Changes to an antibody Fv against a cysteine methyltransferase

A tyrosine at the end of a helix marks the site on this target, a cysteine methyltransferase from Actinomycetes. The heavy chain of the starting Fv gathers around it, while the light chain reaches the neighboring loops. All structures and binding outcomes here are computed, and none is measured.

Target: MDREEYVERVLSLVERIPAGRVTTYGALAEAVGVGGPRQVGTVMATYGGPVPWWRVVHADGRLAHEEDDDAARQHHLGEGTPFRPSGKVDMKQAMWWPDVLSAEPGPLLP

Starting design: VH: EVQLVQSGAEVKKPGASVKVSCKASGYTFTSYIIHWVRQAPGQGLEWIGGIFPLLGKAYYRRKFQGRVTMTADTSTSTVYMELSSLRSEDTAVYYCARPEVNLLTLVIYLEYWGQGTLVTVSS VL: DVQVTQSPSSLSASVGDRVTITCRSSQSPPSEEDIMYLSWYLHKPGKAPQLLIYDASTRASGVPDRFSGSGSGTDFTLTISSLQPEDFATYYCLQNYGFKYTFGQGTKVEIK

The predicted pose of the binder on its target:
Amino acid sequence: MDREEYVERVLSLVERIPAGRVTTYGALAEAVGVGGPRQVGTVMATYGGPVPWWRVVHADGRLAHEEDDDAARQHHLGEGTPFRPSGKVDMKQAMWWPDVLSAEPGPLLP
Amino acid sequence: EVQLVQSGAEVKKPGASVKVSCKASGYTFTSYIIHWVRQAPGQGLEWIGGIFPLLGKAYYRRKFQGRVTMTADTSTSTVYMELSSLRSEDTAVYYCARPEVNLLTLVIYLEYWGQGTLVTVSS
Amino acid sequence: DVQVTQSPSSLSASVGDRVTITCRSSQSPPSEEDIMYLSWYLHKPGKAPQLLIYDASTRASGVPDRFSGSGSGTDFTLTISSLQPEDFATYYCLQNYGFKYTFGQGTKVEIK
Repeated sequence: MDREEYVERVLSLVERIPAGRVTTYGALAEAVGVGGPRQVGTVMATYGGPVPWWRVVHADGRLAHEEDDDAARQHHLGEGTPFRPSGKVDMKQAMWWPDVLSAEPGPLLP
Repeated sequence: EVQLVQSGAEVKKPGASVKVSCKASGYTFTSYIIHWVRQAPGQGLEWIGGIFPLLGKAYYRRKFQGRVTMTADTSTSTVYMELSSLRSEDTAVYYCARPEVNLLTLVIYLEYWGQGTLVTVSS
Repeated sequence: DVQVTQSPSSLSASVGDRVTITCRSSQSPPSEEDIMYLSWYLHKPGKAPQLLIYDASTRASGVPDRFSGSGSGTDFTLTISSLQPEDFATYYCLQNYGFKYTFGQGTKVEIK
């Protein structure tokens, strides 16, 4: 799988995460079938800005790239994502499992 | 070879808008983010935002949100950055830059830069 | 936003001097998926910035051996082992954190 195809597969999956739902770096890596969660993390750090990047979280429900402005948290508040009292995403309610067939290259949503 | 060639210098009055172009060549245009960075006189480099031409979608540093718009034209392999409601502090050299990313070694850096476009905002 | 602070803001040096510039980030990556990279750039008036060091310590292609980078976490250093006439410039560290980029304020290296 070349670099461009890998990036498109990861981003295609991220674009399909429903509002109010999340997935993990590890689940994305598993669905793509190559690489690991760090490689998905590198794709998100390179290309994540224009996609629903806040819907990709750590396995324990911690938000990606927490910043002083709480940008990810504000997106989730607008989408109704369930949170635990700790401030982490309630993964039991919010986790969305990407399908391996969904990882195939396809049109990226505008 | 990768090249980023920018439009020429601009002189604008306060309150106007400016649109700077960056024409890319030597690589698959839709496969990379293009970033914009500026340097005001006597100041350091400041990141403005980036655009992914494949999606035609951009994202901006919060400071510029609402005043900057980035677009891409895949037919000409050109990105544009438009900055509105210009003020004197927007006087700067504006650069486009393309990152290199290596997914095997997991590294990202800004390797390729345009030549810069001077935008002067004066009464 | 991540804050990135360089030290010193300027320095005067002679050809042959050893020069050290530091860069401090307000954050270190909390986990392996929280991608955070640091790179160093040289910038001369009228020229585009030039990459020197990426991934904290790796020299870019064509960069002379006198340039080296080190550090991890929040503290990073660019060293020029023996300053040459072409090295008088302003140096910037750049940190990307989750698709956002933050430059240090720059370090101007001037001839003494």

Numbering is sequential along each chain. Binder residues are labelled heavy or light, and all others, such as that tyrosine, Tyr47, belong to the target.

Trial 1 pairs heavy Leu54→Ile with light Ile35→His. The leucine rests on Leu108, and the original isoleucine lies against Gly41 and Ala45. Once these changes are introduced, the Fv is predicted to become a far weaker binder, and both are dropped. No reliable pose emerges. A polar ring may fit poorly against that flat helix face, but neither change is tested alone.

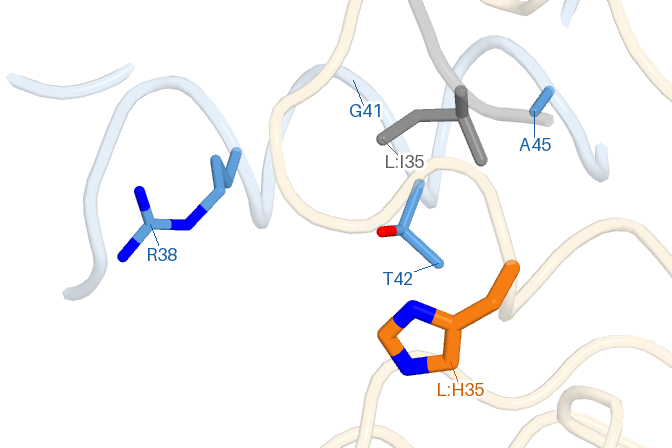
Light Ile35→His is laid onto the earlier pose near Gly41 and Ala45, with the old side chain gray, the new one orange and target residues blue. Each close-up shows one of several predicted models, with close polar atoms joined by dashes; the text follows the consensus of the predictions, so the two can differ.

Trial 2 makes light Glu32→Trp, where the glutamate lies against Arg38. Assuming the binder acquires this change, the complex is expected to be far less stable, so the starting design stands. The variant cannot be placed with confidence. Added bulk, or lost negative charge beside the arginine, may be responsible.

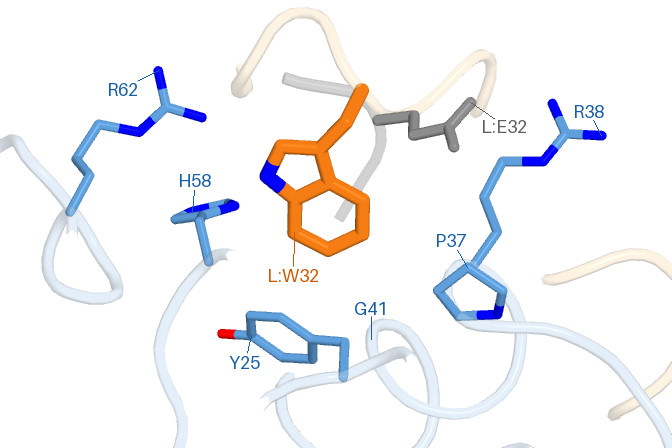
Light Glu32→Trp is shown with Tyr25, Arg38, His58 and Arg62.

Trial 3 makes heavy Leu54→Lys, replacing the leucine that rests on Leu108. The predicted effect on the binder's hold: tighter. The lysine still reaches Leu108 and now lies along Glu8, forming a salt bridge. Its long, positive side chain seems suited to this acidic stretch of helix. This becomes the best design so far.

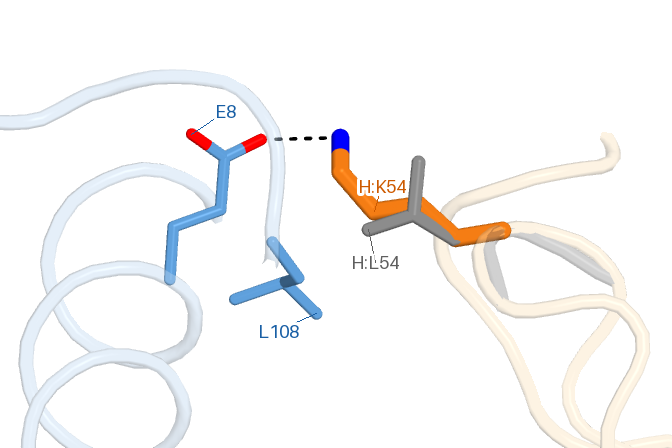
Heavy Leu54→Lys is shown with Glu8 and Leu108.

Trial 4 combines heavy Phe52→Tyr and light Glu33→Thr. The phenylalanine touches Leu11 and Tyr47, while the glutamate touches Tyr25 and Pro37 and hydrogen-bonds to His58. By prediction, the pair leaves the binder binding more tightly, and both changes are carried forward. The new residues keep the same partners, and heavy Lys54 leaves Leu108, so the contacts do not explain the gain.

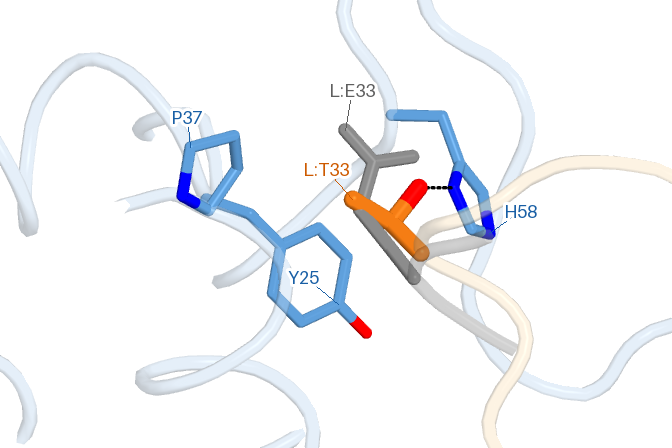
Light Glu33→Thr is shown with Tyr25, Pro37 and His58.

Trial 5 tries light Thr33→Glu with light Phe99→Pro. The threonine meets Tyr25, Pro37 and His58, and the phenylalanine spans Gly48, Gly49, Trp53 and His65. Once both are introduced, the modelled Fv becomes a weaker binder, and neither is kept. The glutamate retains the threonine's partners, but proline loses Trp53 and His65, and hydrogen bonds to Arg62 and Arg38 disappear elsewhere. The missing ring is a plausible cause, though the return to glutamate may contribute.

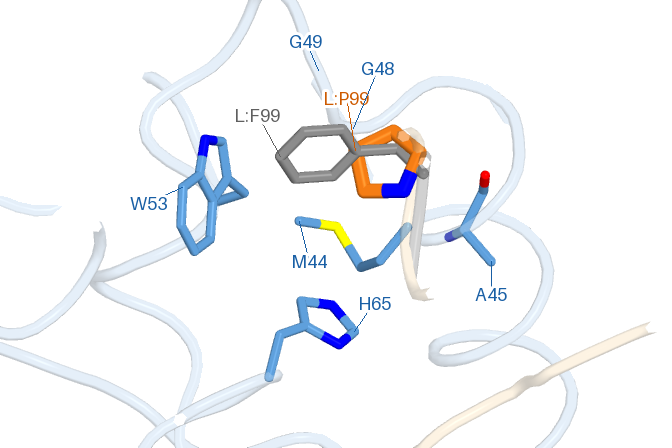
Light Phe99→Pro is shown with Gly48, Gly49, Trp53 and His65.

Trial 6 makes heavy Tyr59→Gln and light Phe99→Val. The tyrosine covers Gly49 and Pro50, next to the phenylalanine's patch. With these changes, the complex is expected to be much less stable, and both are discarded. Glutamine loses Pro50, while valine keeps the glycines and Trp53 but misses His65. Broad rings probably cover this glycine-rich loop better, although the cost cannot be divided between the changes.

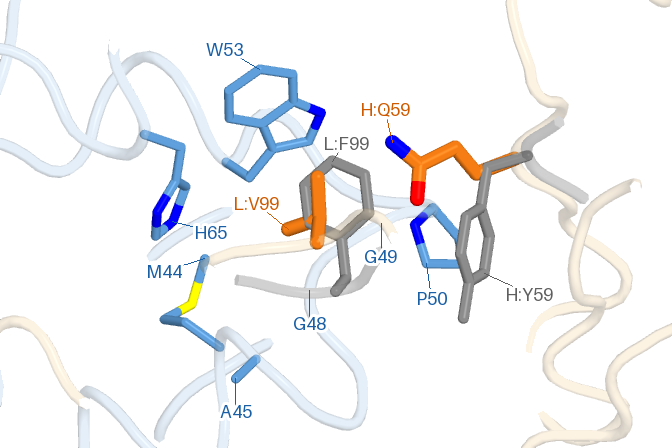
Light Phe99→Val and heavy Tyr59→Gln are shown with Gly48, Gly49, Pro50, Trp53 and His65.

Trial 7 joins heavy Lys57→Asp to light Tyr37→Trp. The lysine forms a salt bridge with Glu15 and leans on Pro50, while the tyrosine only grazes Arg38 and Thr42. The computed effect on the hold: looser, so neither change stays. Tryptophan settles against Thr42 and Ala45, and aspartate keeps Pro50 but loses the bridge. Putting an acid near Glu15 may outweigh the added packing.

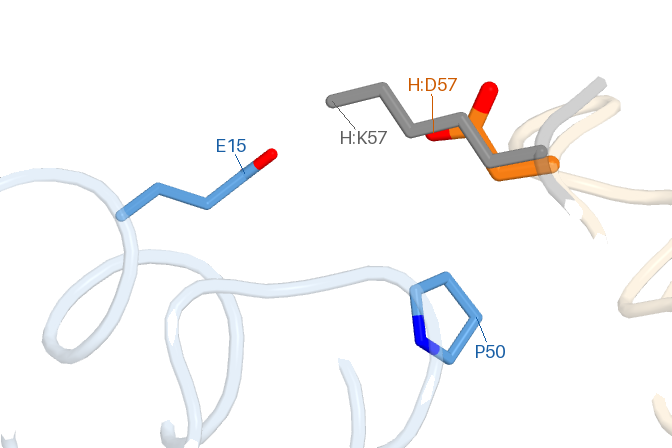
Heavy Lys57→Asp is shown with Glu15 and Pro50.

Trial 8 tests heavy Tyr52→Trp and light Tyr97→Ser. The heavy tyrosine touches Leu11 and Tyr47, and the light one touches His65 and Asp68 and hydrogen-bonds to Glu67. The pair is predicted to leave the binder binding about as tightly, and is not adopted. Tryptophan adds Pro50 and Leu108, whereas serine hardly reaches the target. A gain and a loss may cancel, or both may matter little.

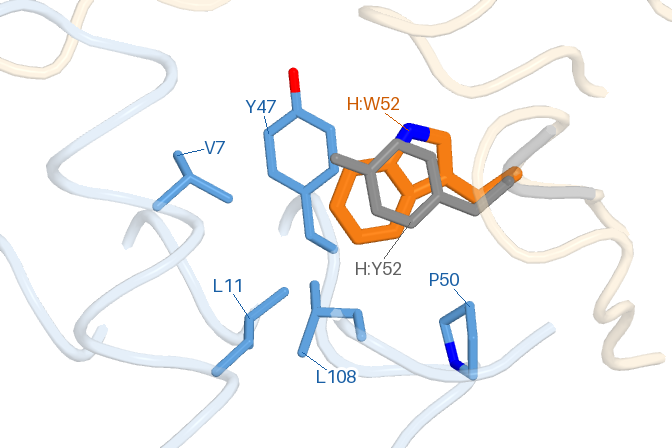
Heavy Tyr52→Trp is shown with Leu11, Tyr47, Pro50 and Leu108.

Trial 9 makes light Thr33→Val, where threonine sits on Tyr25 and Pro37 and hydrogen-bonds to His58. Once valine is introduced, the binder is predicted to be neither appreciably tighter nor weaker, and threonine stays. The similarly shaped valine preserves the packing without the hydrogen bond, which suggests that bond contributes little.

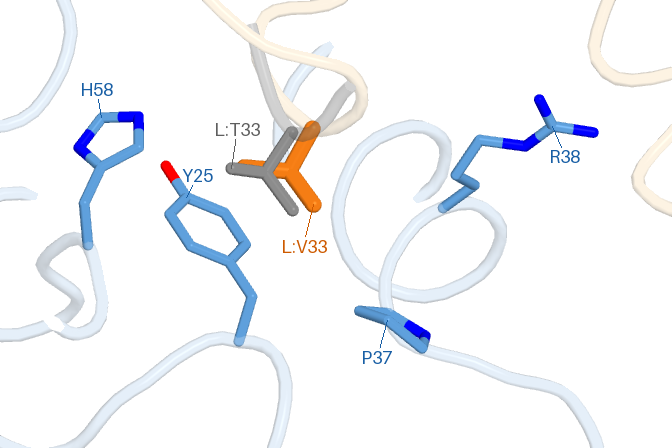
Light Thr33→Val is shown with Tyr25, Pro37, Arg38 and His58.

Trial 10 combines heavy Lys54→Leu with heavy Leu106→Glu. The lysine by now bridges to Glu4 and Glu8, and heavy Leu106 lies along Arg38 and Gln39. Assuming the binder acquires both changes, the modelled complex will be far less stable, so they are set aside. The glutamate gains a salt bridge with Arg38 and a hydrogen bond to Gln39, but the lysine's bridges vanish. Given trial 3, losing the lysine likely accounts for some of the drop. The glutamate's own effect is unresolved.

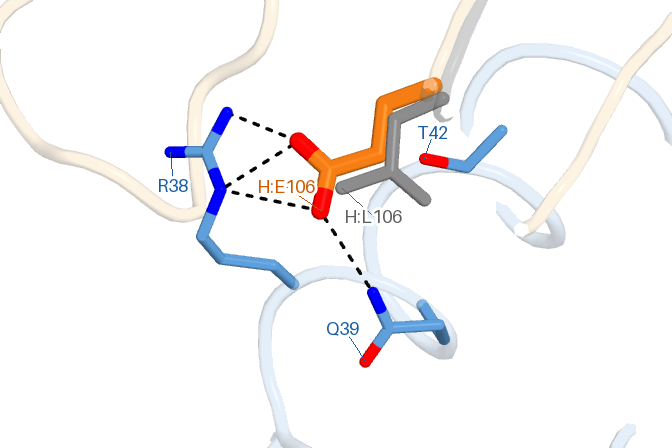
Heavy Leu106→Glu is shown with Arg38, Gln39 and Thr42.

Trial 11 pairs heavy Lys57→Arg with light Asp34→Gly. The lysine meets Glu15 and Pro50, while the aspartate, close to Glu67, hydrogen-bonds to His58 and forms a salt bridge with Arg62. The predicted effect on the hold: much looser, and the pair is dropped. Arginine keeps the lysine's contacts and adds hydrogen bonds to the backbone of Pro50, Leu109 and Pro110. Glycine gives up His58 and Arg62 and may slacken its loop, making it the likelier cause.

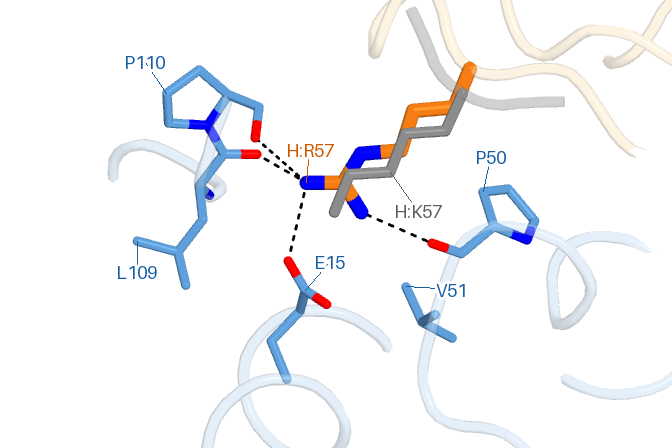
Heavy Lys57→Arg is shown with Glu15, Pro50, Leu109 and Pro110.

Trial 12 pairs heavy Lys57→Arg with light Tyr37→Gln. The lysine again starts on Glu15 and Pro50, and the tyrosine skims Arg38 and Thr42. In the prediction, these changes leave the binder binding more tightly, giving a new best design so far. Arginine holds both partners and hydrogen-bonds to the Pro50 backbone. Glutamine makes no lasting contact, while heavy Leu103 gains Leu108 and heavy Leu104 gains Leu108 and Pro110. Either change could be responsible, but the result points further toward the glycine as the problem in trial 11.

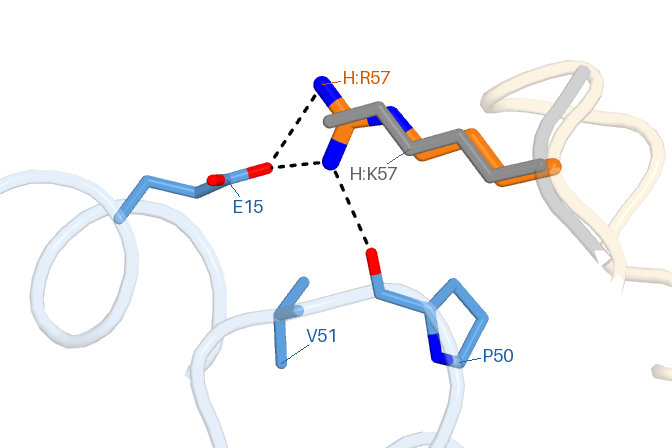
Heavy Lys57→Arg is shown with Glu15, Pro50 and Val51.

Trial 13 makes heavy Tyr32→Ser, where tyrosine lies against Arg3 and hydrogen-bonds to it. Once serine is introduced, predicted binding is about the same, and tyrosine is retained. Serine only brushes Tyr47, and contacts with Glu4 are lost elsewhere. However, Arg3 finds a salt bridge with heavy Glu100 and a backbone hydrogen bond with heavy Val101, which may compensate.

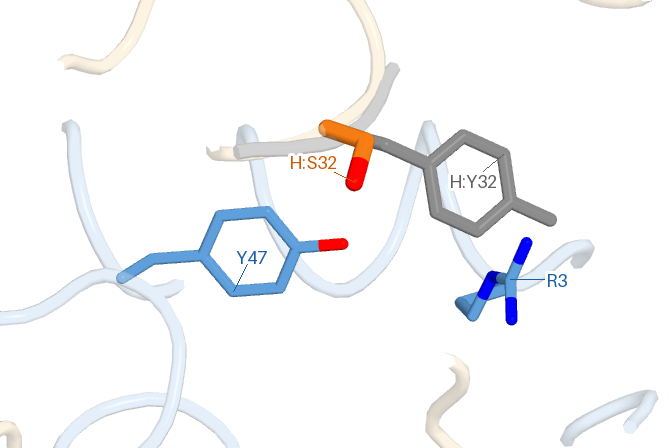
Heavy Tyr32→Ser is shown with Arg3 and Tyr47.

Trial 14 tries heavy Tyr52→Phe and light Pro30→Leu. The tyrosine now touches Leu11, Tyr47 and Pro50, and the proline touches Arg62 and Glu67. With both changes, the complex is expected to be about as stable as before, and neither is taken up. Phenylalanine keeps only Tyr47, while leucine inherits the proline's partners. The tyrosine's hydroxyl appears dispensable, at least in this pairing.

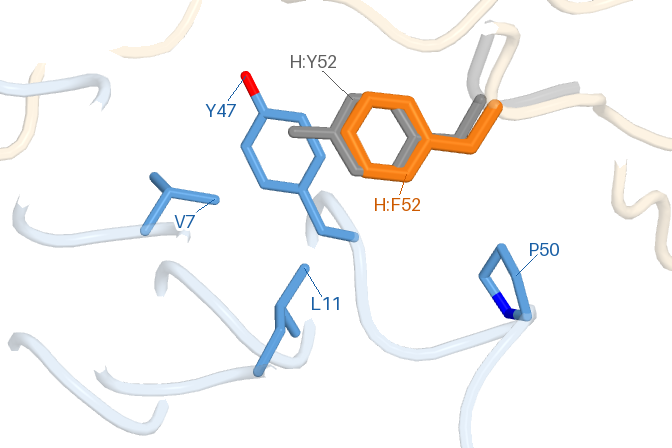
Heavy Tyr52→Phe is shown with Val7, Leu11, Tyr47 and Pro50.

Trial 15 makes heavy Asn102→Ser, at a residue with no persistent target contact. The computed effect on the hold: essentially neither tighter nor looser, so asparagine remains. Serine scarcely meets Thr42. Heavy Leu103 and heavy Leu104 lose contacts with the target's tail at Leu108 and Pro110, suggesting that this packing adds little.

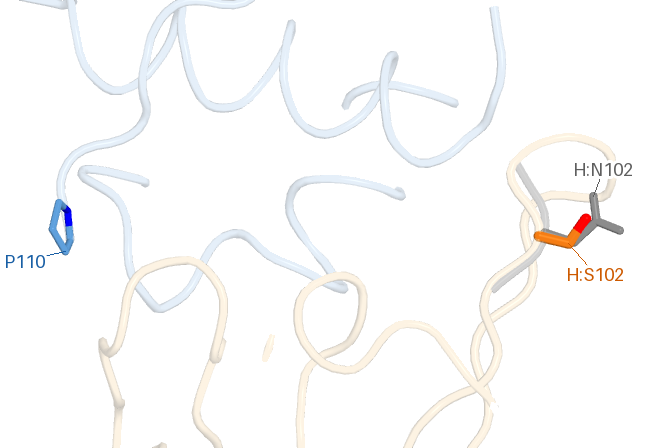
Heavy Asn102→Ser is shown with Pro110.

Trial 16 combines heavy Leu104→Arg and light Thr33→Glu. The leucine rests on Leu108, Leu109 and Pro110, and the threonine meets Tyr25, Pro37 and His58. The pair is predicted to leave the binder binding about as tightly, and is not kept. Arginine finds no stable partner, while glutamate keeps the threonine's. Again the tail contacts seem dispensable, though heavy Lys54 and heavy Leu55 pick up Leu108 and may offset the loss.

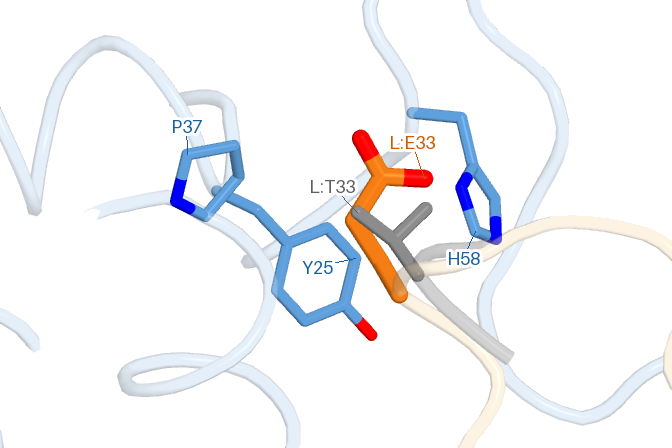
Light Thr33→Glu is shown with Tyr25, Pro37 and His58.

The best design overall comes from trial 12. It carries heavy Phe52→Tyr, heavy Leu54→Lys, heavy Lys57→Arg, light Glu33→Thr and light Tyr37→Gln. Its interface is confidently modelled, and it is predicted to bind far better than the start.

Final design: VH: EVQLVQSGAEVKKPGASVKVSCKASGYTFTSYIIHWVRQAPGQGLEWIGGIYPKLGRAYYRRKFQGRVTMTADTSTSTVYMELSSLRSEDTAVYYCARPEVNLLTLVIYLEYWGQGTLVTVSS VL: DVQVTQSPSSLSASVGDRVTITCRSSQSPPSETDIMQLSWYLHKPGKAPQLLIYDASTRASGVPDRFSGSGSGTDFTLTISSLQPEDFATYYCLQNYGFKYTFGQGTKVEIK

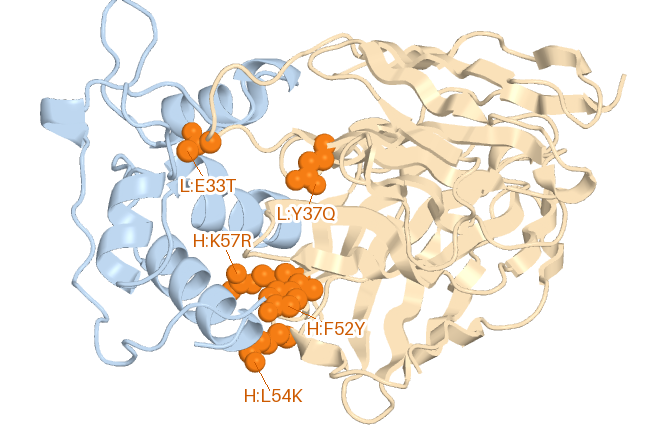
The whole final complex shows the target in pale blue, the binder in pale orange and side chains that differ from the start as orange spheres.

The predictions favor long positive side chains facing the target's acidic helix: lysine at heavy 54 for Glu4 and Glu8, the only gain isolated by a single change, and arginine or lysine at heavy 57 for Glu15. On evidence from paired changes, they also favor aromatic rings at heavy 59 and light 99 over the loop from Gly48 to Trp53, and aspartate at light 34 for His58 and Arg62. Heavy 52 accepts different aromatic rings against Tyr47. Heavy Leu103, heavy Leu106, heavy Ile108 and light Ile35 give nonpolar cover to the helix from Arg38 to Ala45, though their separate contributions are untested. Light 33 and heavy 32, 102 and 104 appear more forgiving.

The changes to avoid, by these predictions, are tryptophan at light 32 and, less certainly because they come in pairs, histidine at light 35, an acid at heavy 57, glycine at light 34 and loss of the rings over the glycine-rich loop. New contacts elsewhere do not rescue the variants that give up a salt bridge to Glu8, Glu15 or Arg62.